# Editing a minibinder against a ribosomal protein L11 methyltransferase

A lone tryptophan marks the binding site on the 50S ribosomal protein L11 methyltransferase from unclassified Anaerolineae. It sits on a strand, within a surface that also takes in helices and loops. The binder is an 80-residue minibinder with a long N-terminal loop and two helices.

Target sequence, possibly one domain of the protein: MKLGANFALGVDTDEAAVKVSRENADVNGIAAGQFTLGIGSVPEILEGRFGVRSAPLVLANILAPVIIRLFDDGLADLVAPGGVLILSGILQEQVESVVSAAQAHGMELIEKKQMGDWVALLVQDSRVEDQDQSRITNHDSRISIL

Starting binder: SNFFLAFIALFKKKKKKLNKKILEEIIELLLIFAERIYKIQYSNLSDEEKEKQIRKTRILIISLIISVLERYEKQKKKSQ

The two are predicted to dock like this:
């Protein structure tokens, strides 16, 4: 059963890792209609290889040097207008370089959370003065049943 | 290149917006699992076993994030 049309896409450049990840998703009860796993990286998503080019929530849980390279590959462009990017897998001493990369690609740091030595960063497109419908204020009227 | 997992979540319509409470739950899950992944990396397991355990852990966090999103969808329908 679809989860109110929720959809998640995960990608990995390693074909063997994608196969193992699909097996693990099956064991954890994630149906194929809820979660798509593909072979590729940011450019392959942007070209539409997996049926989506952007989303309101993007997660990059990976080593900080890789996150920085992904920004050069267009990571910020995966984030739909009014959406957010969460960066995790970051050690405290790596935060400055990751924030600099996000800023260089037009994203601003909204929030930093730390648990022990680990940091997660919430960033958003700094041009987001949202005029389209990708952002709905809180308890908006009965516009669309969520 | 190095392994990474990025995922995109779409809700019902392009109007979908995640509130701060949902984002905070997702962030806390990611932080907990970041420490868990690094403990596996620094364990005395073989490299092959480390890779297996890390991949399992990343799929588990995806499952938990999907569960968080489902829970908030149900709450939103009940609350008006």

All structures and binding effects here are computed predictions that only experiments could confirm. Each round edits the binder's running best, initially the starting design, and edits carry forward only when they improve on it.

## Round 1

The edits are p.Ala6Phe + p.Leu10Met + p.Ile66Tyr. In the binder's loop, Ala6 grazes the target's strands and Leu10 contacts target Phe7; on helix 2, Ile66 meets target Ile30. Predicted affinity is maintained, and the starting design stays.

The pose shifts, and positions 6, 10 and 66 hydrogen-bond to the backbone of target Val11, Phe7 and Gln34, respectively. Contacts lost along helix 2 may offset these gains.

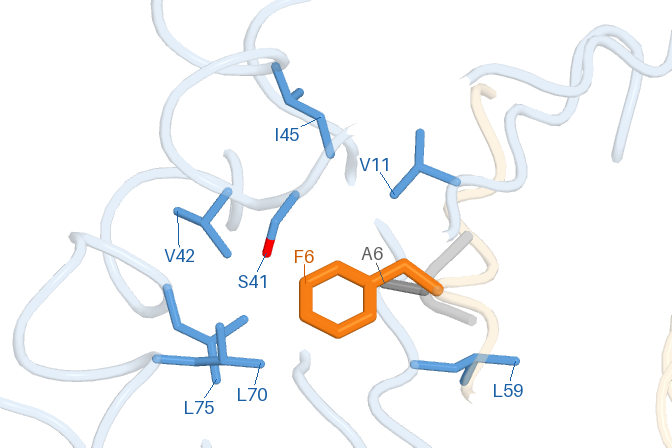
The p.Ala6Phe edit, with the old side chain gray, the new one orange, and target residues including Val11, Ile45 and Leu70 blue. Only one of the repeated predictions is pictured each time, with dashes for its possible hydrogen bonds; the text follows the consensus of the predictions, so the two can differ.

## Round 2

In p.Lys15Arg + p.Glu28Ala + p.Ala34Leu, the original loop lysine has no stable partner. On helix 1, Glu28 skims target Lys113 and Met115, and Ala34 rests against target Trp118. The variant is dropped, being predicted to bind far worse.

No reliable pose emerges, so contacts cannot explain the loss. Leucine may crowd the tryptophan, but no edit is isolated.

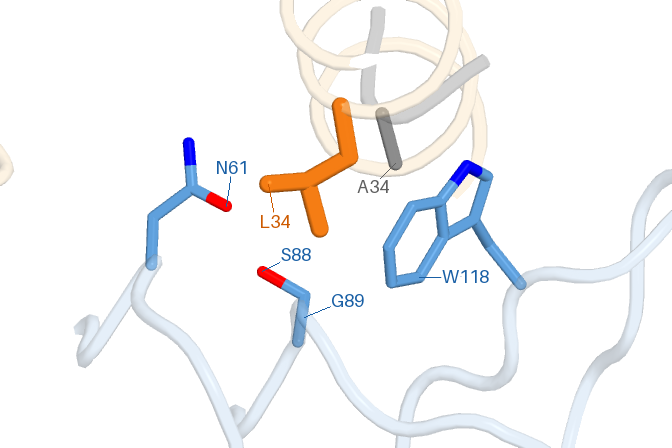
The p.Ala34Leu edit beside target Asn61, Gly89 and Trp118.

## Round 3

The edit p.Arg55Ser replaces a helix 2 arginine lying against target Ala17 and Val20. Modeling suggests that the binder gains affinity, and this becomes the running best.

Ser55 still touches target Val20 and hydrogen-bonds to target Ser21 and Asn24, while binder Arg58 gains a salt bridge to target Asp12. A small hydroxyl side chain probably fits against this target helix more easily than a long charged one.

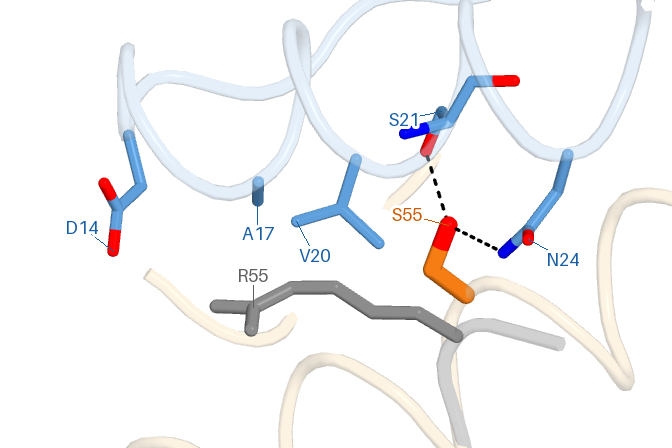
The p.Arg55Ser edit facing target Val20, Ser21 and Asn24.

## Round 4

This round combines p.Phe3His + p.Leu5Trp + p.Ile59Met. Loop residue Phe3 occupies a patch including target Thr13, Ile62 and Val66, Leu5 pairs its backbone with target Val11, and Ile59 on helix 2 contacts target Ser21, Asn24, Ala25 and Phe35. The predicted effect on binding is essentially nothing, so the running best stands.

In a shifted pose, Trp5 takes over much of the patch that His3 vacates, and Met59 keeps isoleucine's partners. One aromatic ring may be compensating for another.

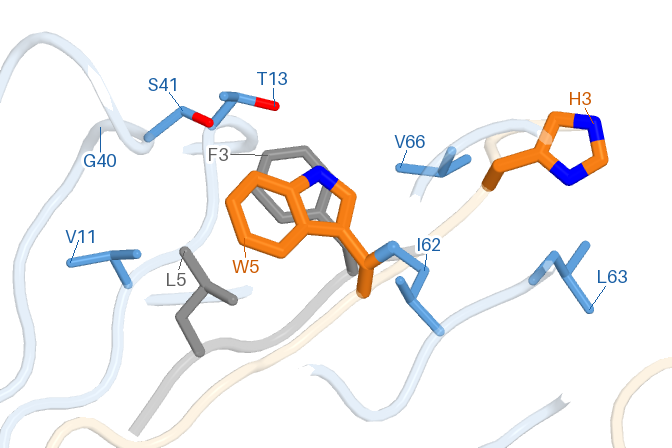
The p.Leu5Trp + p.Phe3His edits near target Val11, Ile62 and Val66, with the old binder overlaid on the new pose.

## Round 5

Next comes p.Phe3Gly + p.Glu24Asp + p.Arg58Met. Binder Phe3 covers the same patch, Glu24 on helix 1 lies by target Glu111 and Lys113, and Arg58 pairs with target Asp12. The edits leave predicted affinity intact and are not kept.

Gly3 makes little contact, and Met58 trades the salt bridge for contact with target Asn61. New salt bridges from binder Asp24 and Glu28 to target Lys113 may balance the losses.

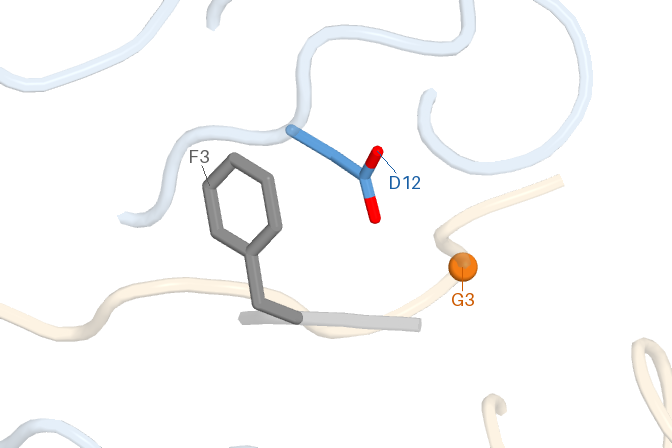
The p.Phe3Gly edit near target Asp12, with the old binder overlaid on the new pose.

## Round 6

The edits p.Leu5Val + p.Phe7Trp + p.Tyr38Val replace two loop residues, backbone-paired with target Val11 and Leu9, and a helix 1 tyrosine touching target Trp118. The predicted outcome is a loss of affinity.

Val5 loses its backbone bond. Binder Trp7 keeps its own but leaves target Ile45, Val58 and Leu78, while Val38 still reaches the target tryptophan. Poorer seating of the loop is a plausible cause.

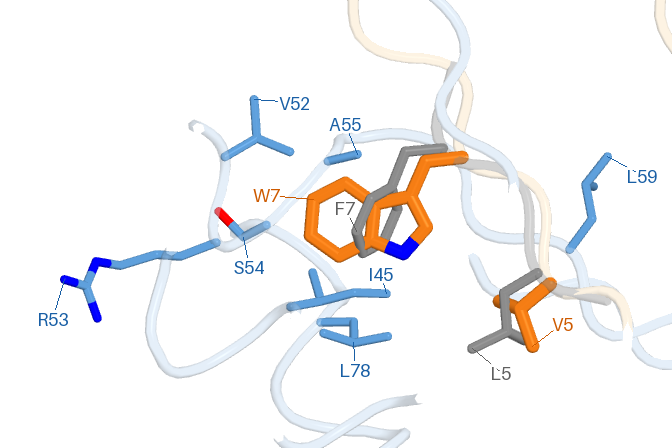
The p.Phe7Trp + p.Leu5Val edits among target Ile45, Val52, Ala55 and Leu59.

## Round 7

The edit p.Leu23His alters a helix 1 leucine nestled against target Val84 and Leu122. The variant's predicted affinity decreases.

His23 touches both residues too, so the likely problem is chemistry: a polar ring is costly to take out of water when its neighbors are side chains that offer no hydrogen bonds.

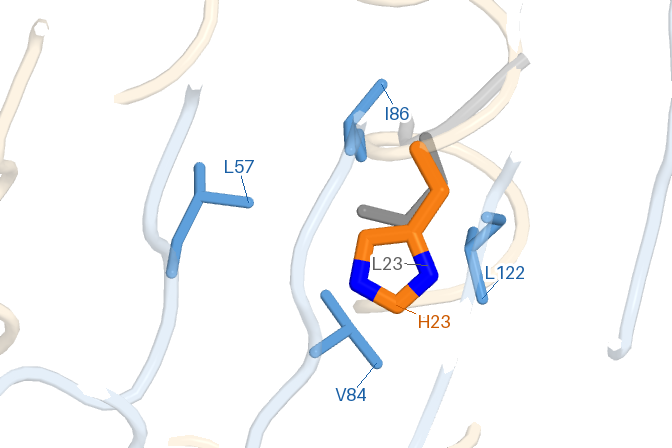
The p.Leu23His edit beside target Val84 and Leu122.

## Round 8

In p.Ala6Thr, the original loop alanine touches target Leu59 and pairs with its backbone. The variant is set aside, as it is expected to bind worse.

The pose moves, Thr6 makes only glancing contacts, and binder positions 5 and 6 both lose their backbone bonds. A polar, β-branched side chain may fit poorly against these largely hydrophobic strands.

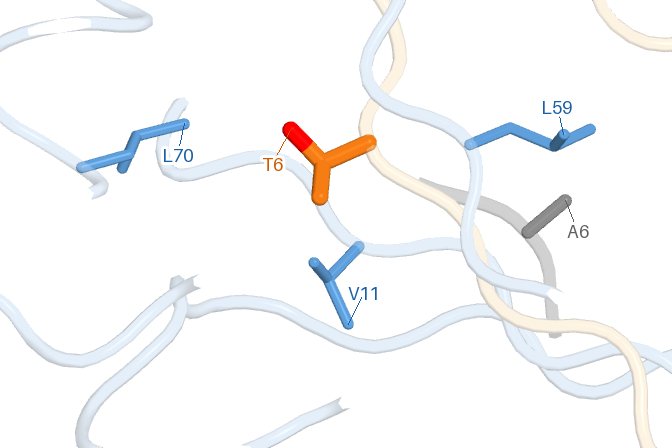
The p.Ala6Thr edit near target Val11, Leu59 and Leu70, with the old binder overlaid on the new pose.

## Round 9

The edits are p.Tyr38Ala + p.Ile59Tyr + p.Ile62Lys. Binder Tyr38 contacts target Trp118, and both helix 2 isoleucines lean on target Phe35. Modeling suggests that the binder loses a great deal of affinity.

All three replacements keep those partners, but hydrogen bonds from binder Ser55 to target Asn24 and from binder Glu70 to target Gln34 disappear. Added bulk and charge may unsettle helix 2, although the smaller residue at 38 could also contribute.

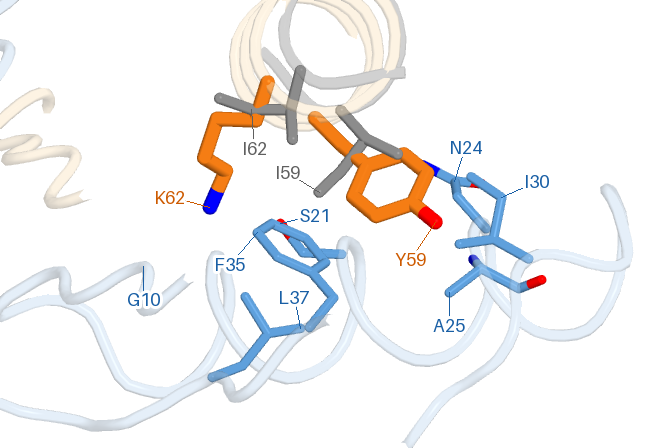
The p.Ile59Tyr + p.Ile62Lys edits around target Ala25, Ile30 and Phe35.

## Round 10

The edit p.Ala9Arg replaces a loop alanine that touches target Phe7 and bonds to its backbone. Relative to the running best, this does essentially nothing to predicted binding and is not kept.

Arg9 retains the contact without the bond. A new backbone hydrogen bond from binder Phe3 to target Asp12 may compensate.

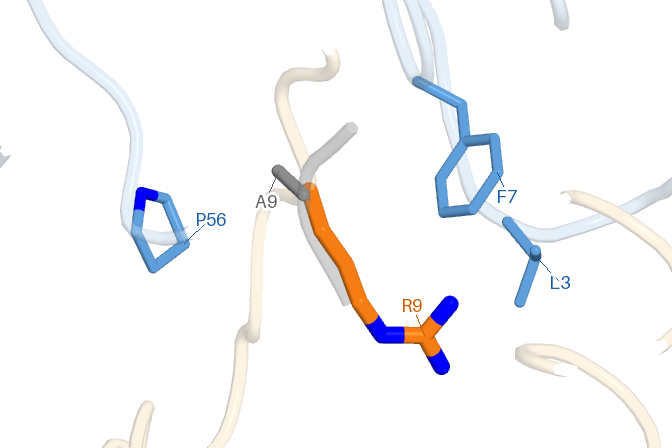
The p.Ala9Arg edit near target Leu3, Phe7 and Pro56.

## Round 11

Helix 2 receives p.Lys52Ile + p.Lys56Pro + p.Ile65Leu. Both lysines brush target Asn24, and Ile65 grazes target Leu59. The combination compromises predicted affinity.

Pro56 contacts target Asn24, while Ile52 and Leu65 engage little or nothing. Binder Ser55 loses its bond to the backbone of target Ser21, and binder Arg58 loses its salt bridge. Proline, which cannot donate a helical hydrogen bond, may distort this stretch.

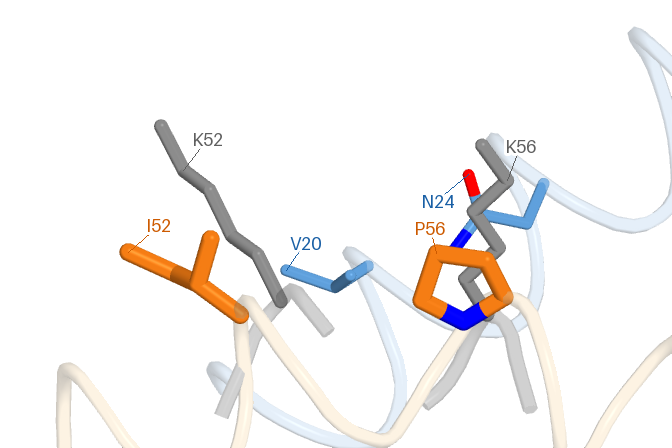
The p.Lys56Pro + p.Lys52Ile edits opposite target Val20 and Asn24.

## Round 12

The edit p.Leu23Thr revisits the helix 1 leucine against target Val84 and Leu122. The computed outcome is a loss of affinity.

Thr23 no longer reaches the valine and scarcely meets the leucine. Together with the histidine result, this suggests that the position needs both reach and a nonpolar surface.

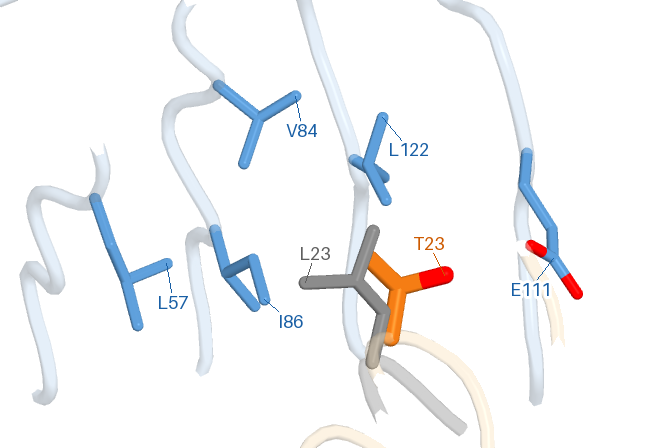
The p.Leu23Thr edit beside target Val84, Ile86 and Leu122.

## Round 13

In p.Leu30Phe, the original helix 1 leucine sits on target Ile86. Predicted affinity for the target decreases.

Phe30 spreads across target Leu59 to Asn61 and Ile86 to Ser88, but binder Ala34 loses target Trp118. The ring may wedge the next helical turn away, so broader contact need not mean a better fit.

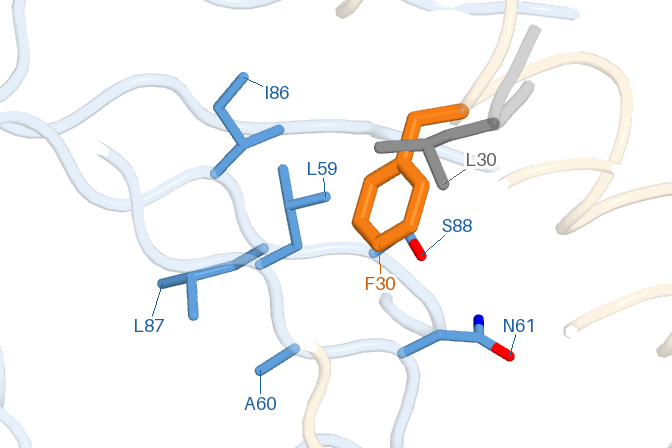
The p.Leu30Phe edit over target Leu59, Asn61, Ile86 and Ser88.

## Round 14

This round combines p.Ala6Leu + p.Ala9Leu + p.Glu51Leu. The loop alanines pair with the backbones of target Leu59 and Phe7, and Glu51 on helix 2 touches target Ala17 near the like-charged target Asp12. The variant is a keeper, predicted to bind better, and becomes the running best.

The pose shifts, placing Leu6 on target Val11, binder Leu9 on target Leu59, and Leu51 on target Ala16 and Ala17. More hydrophobic burial and less charge repulsion could both help, though their shares cannot be separated.

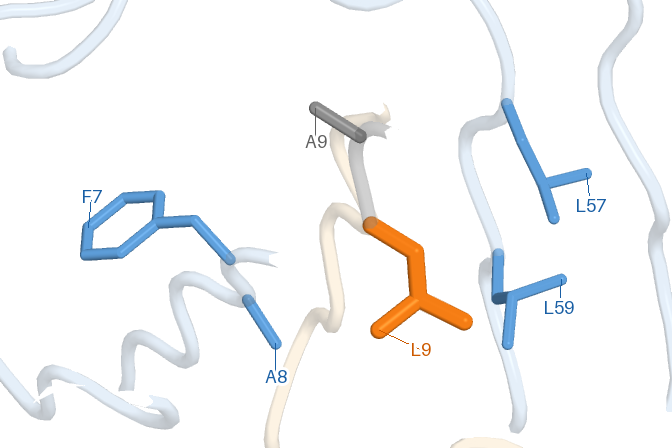
The p.Ala9Leu edit near target Phe7, Ala8 and Leu59, with the old binder overlaid on the new pose.

## Round 15

The edits are p.Phe33Tyr + p.Ala34Gln + p.Ile66Met. On helix 1, Phe33 has no stable partner and Ala34 contacts target Trp118; on helix 2, Ile66 skims target Asn6, Ile30 and Gln34. Modeling suggests that the binder gains affinity, and all three edits join the running best.

Tyr33 reaches target Asn61. Binder Gln34 hydrogen-bonds to that asparagine while lying against target Gly89 and Trp118, and Met66 settles on target Gln34. An uncharged amide seems suited to the partly polar surface by the tryptophan, but the gain belongs to the set.

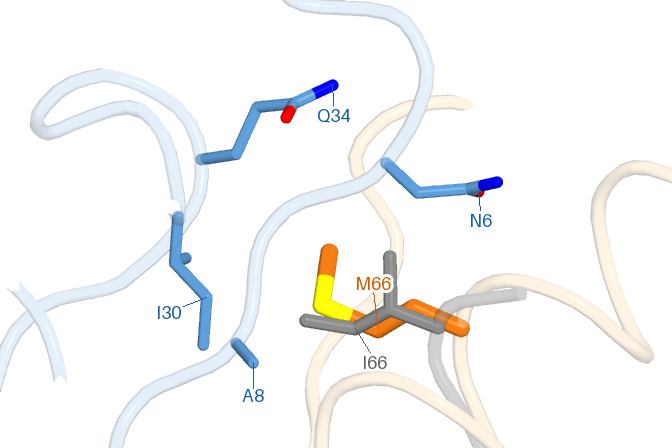
The p.Ile66Met edit among target Asn6, Ile30 and Gln34.

## Round 16

Next comes p.Ile8Lys + p.Leu9Phe + p.Gln34Arg. Binder Ile8 pairs with the backbone of target Leu9 and touches target Ile45, binder Leu9 contacts target Ala8 and Leu59, and binder Gln34 bonds to target Asn61. The predicted effect is to reduce binding.

The pose shifts, with Lys8 pairing with target Phe7 and Phe9 moving to target Pro56. Arg34 stays by the tryptophan but lacks the hydrogen bond. Either the altered loop register or the missing bond could be responsible.

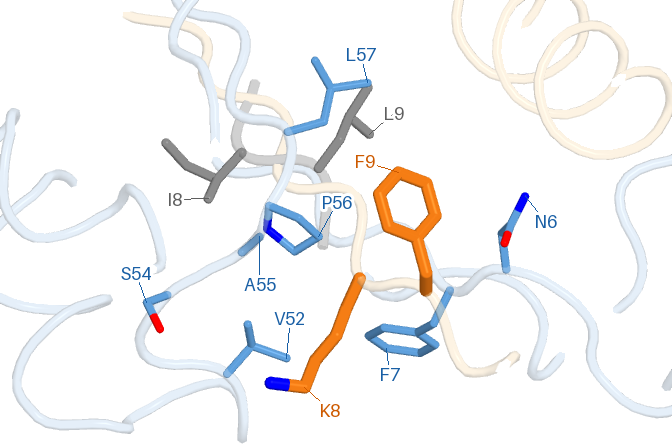
The p.Ile8Lys + p.Leu9Phe edits near target Phe7 and Pro56, with the old binder overlaid on the new pose.

## Round 17

The edit p.Asn19Arg changes a loop residue with no lasting target contact. It spares predicted affinity and is not carried forward.

Arg19 likewise finds no stable partner, which probably explains why the added charge matters so little.

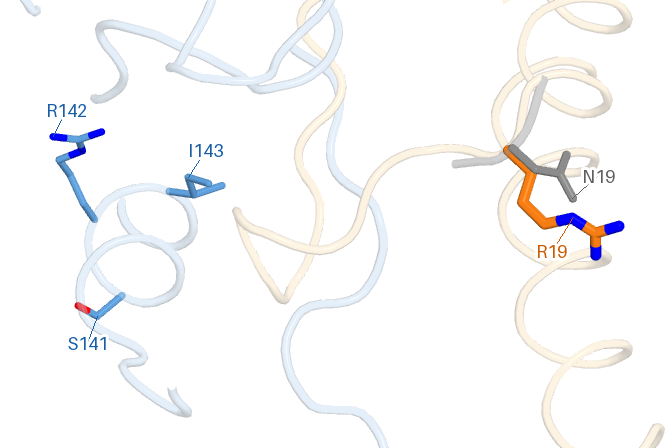
The p.Asn19Arg edit with target Ser141, Arg142 and Ile143.

## Round 18

The edit p.Lys56Glu reverses the charge of a helix 2 residue that brushes target Asn24. The predicted outcome is no change in affinity, and the running best stands.

Glu56 makes the same faint contact. Charge appears unimportant here, consistent with proline's backbone effect contributing to the loss in round 11.

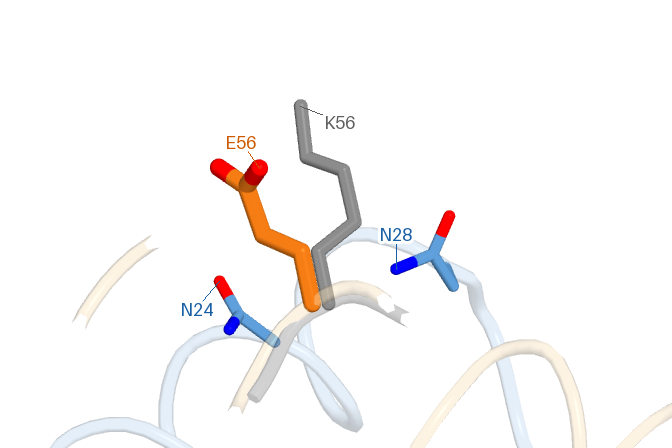
The p.Lys56Glu edit opposite target Asn24 and Asn28.

## Round 19

In p.Phe3Ser + p.Glu24Asp + p.Glu73Ile, neither loop residue Phe3 nor helix 2 residue Glu73 has a stable partner in the running best, while Glu24 lies by target Glu111 and Lys113. Predicted affinity is maintained, and the edits are not kept.

Ser3 grazes target Ile62, Ile73 grazes target Asn6, and Asp24 keeps the same charge and neighbors. The main interface appears little disturbed.

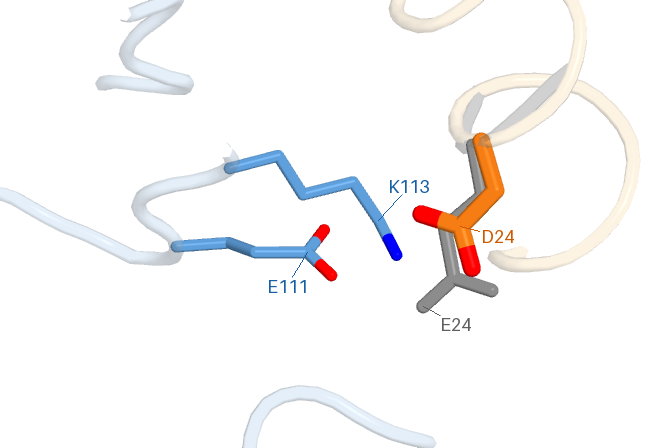
The p.Glu24Asp edit beside target Glu111 and Lys113.

## What the target wants from a binder

The overall best is the round 15 design, carrying p.Ala6Leu + p.Ala9Leu + p.Phe33Tyr + p.Ala34Gln + p.Glu51Leu + p.Arg55Ser + p.Ile66Met. It is predicted to bind far better than the starting design, through a confidently modeled interface.

Final binder: SNFFLLFILLFKKKKKKLNKKILEEIIELLLIYQERIYKIQYSNLSDEEKLKQISKTRILIISLIMSVLERYEKQKKKSQ

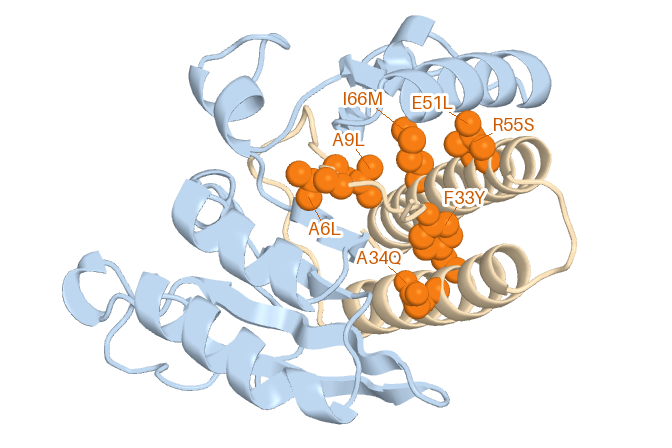
The final complex, with the target pale blue, the binder pale orange, and side chains that differ from the start as orange spheres.

The predictions favor a hydrophobic loop that pairs with the target's backbone. Binder Leu6, Phe7, Ile8 and Leu10 bond to target Val11, Leu59, Leu9 and Phe7, respectively, and leucines at binder positions 6 and 9 are favored as part of a combined edit.

On helix 1, they favor aliphatic side chains against the target's strands, with the clearest evidence for leucine at 23 and 30. Binder Leu31, Gln34 and Tyr38 surround target Trp118, and uncharged polar residues at 33 and 34 engage target Asn61.

On helix 2, they favor a small hydrogen-bonding residue at 55, the only gain traced to a single edit. Nonpolar side chains at 51, 59, 62 and 66 complete that face.

The predictions disfavor threonine at binder position 6, histidine or threonine at 23, and phenylalanine at 30. Less certainly, because they come in groups, proline at 56, leucine or arginine at 34, and tyrosine at 59 with lysine at 62 are also best avoided. Position 3 appears tolerant, and changing the charge at 19 or 56 offers no predicted benefit.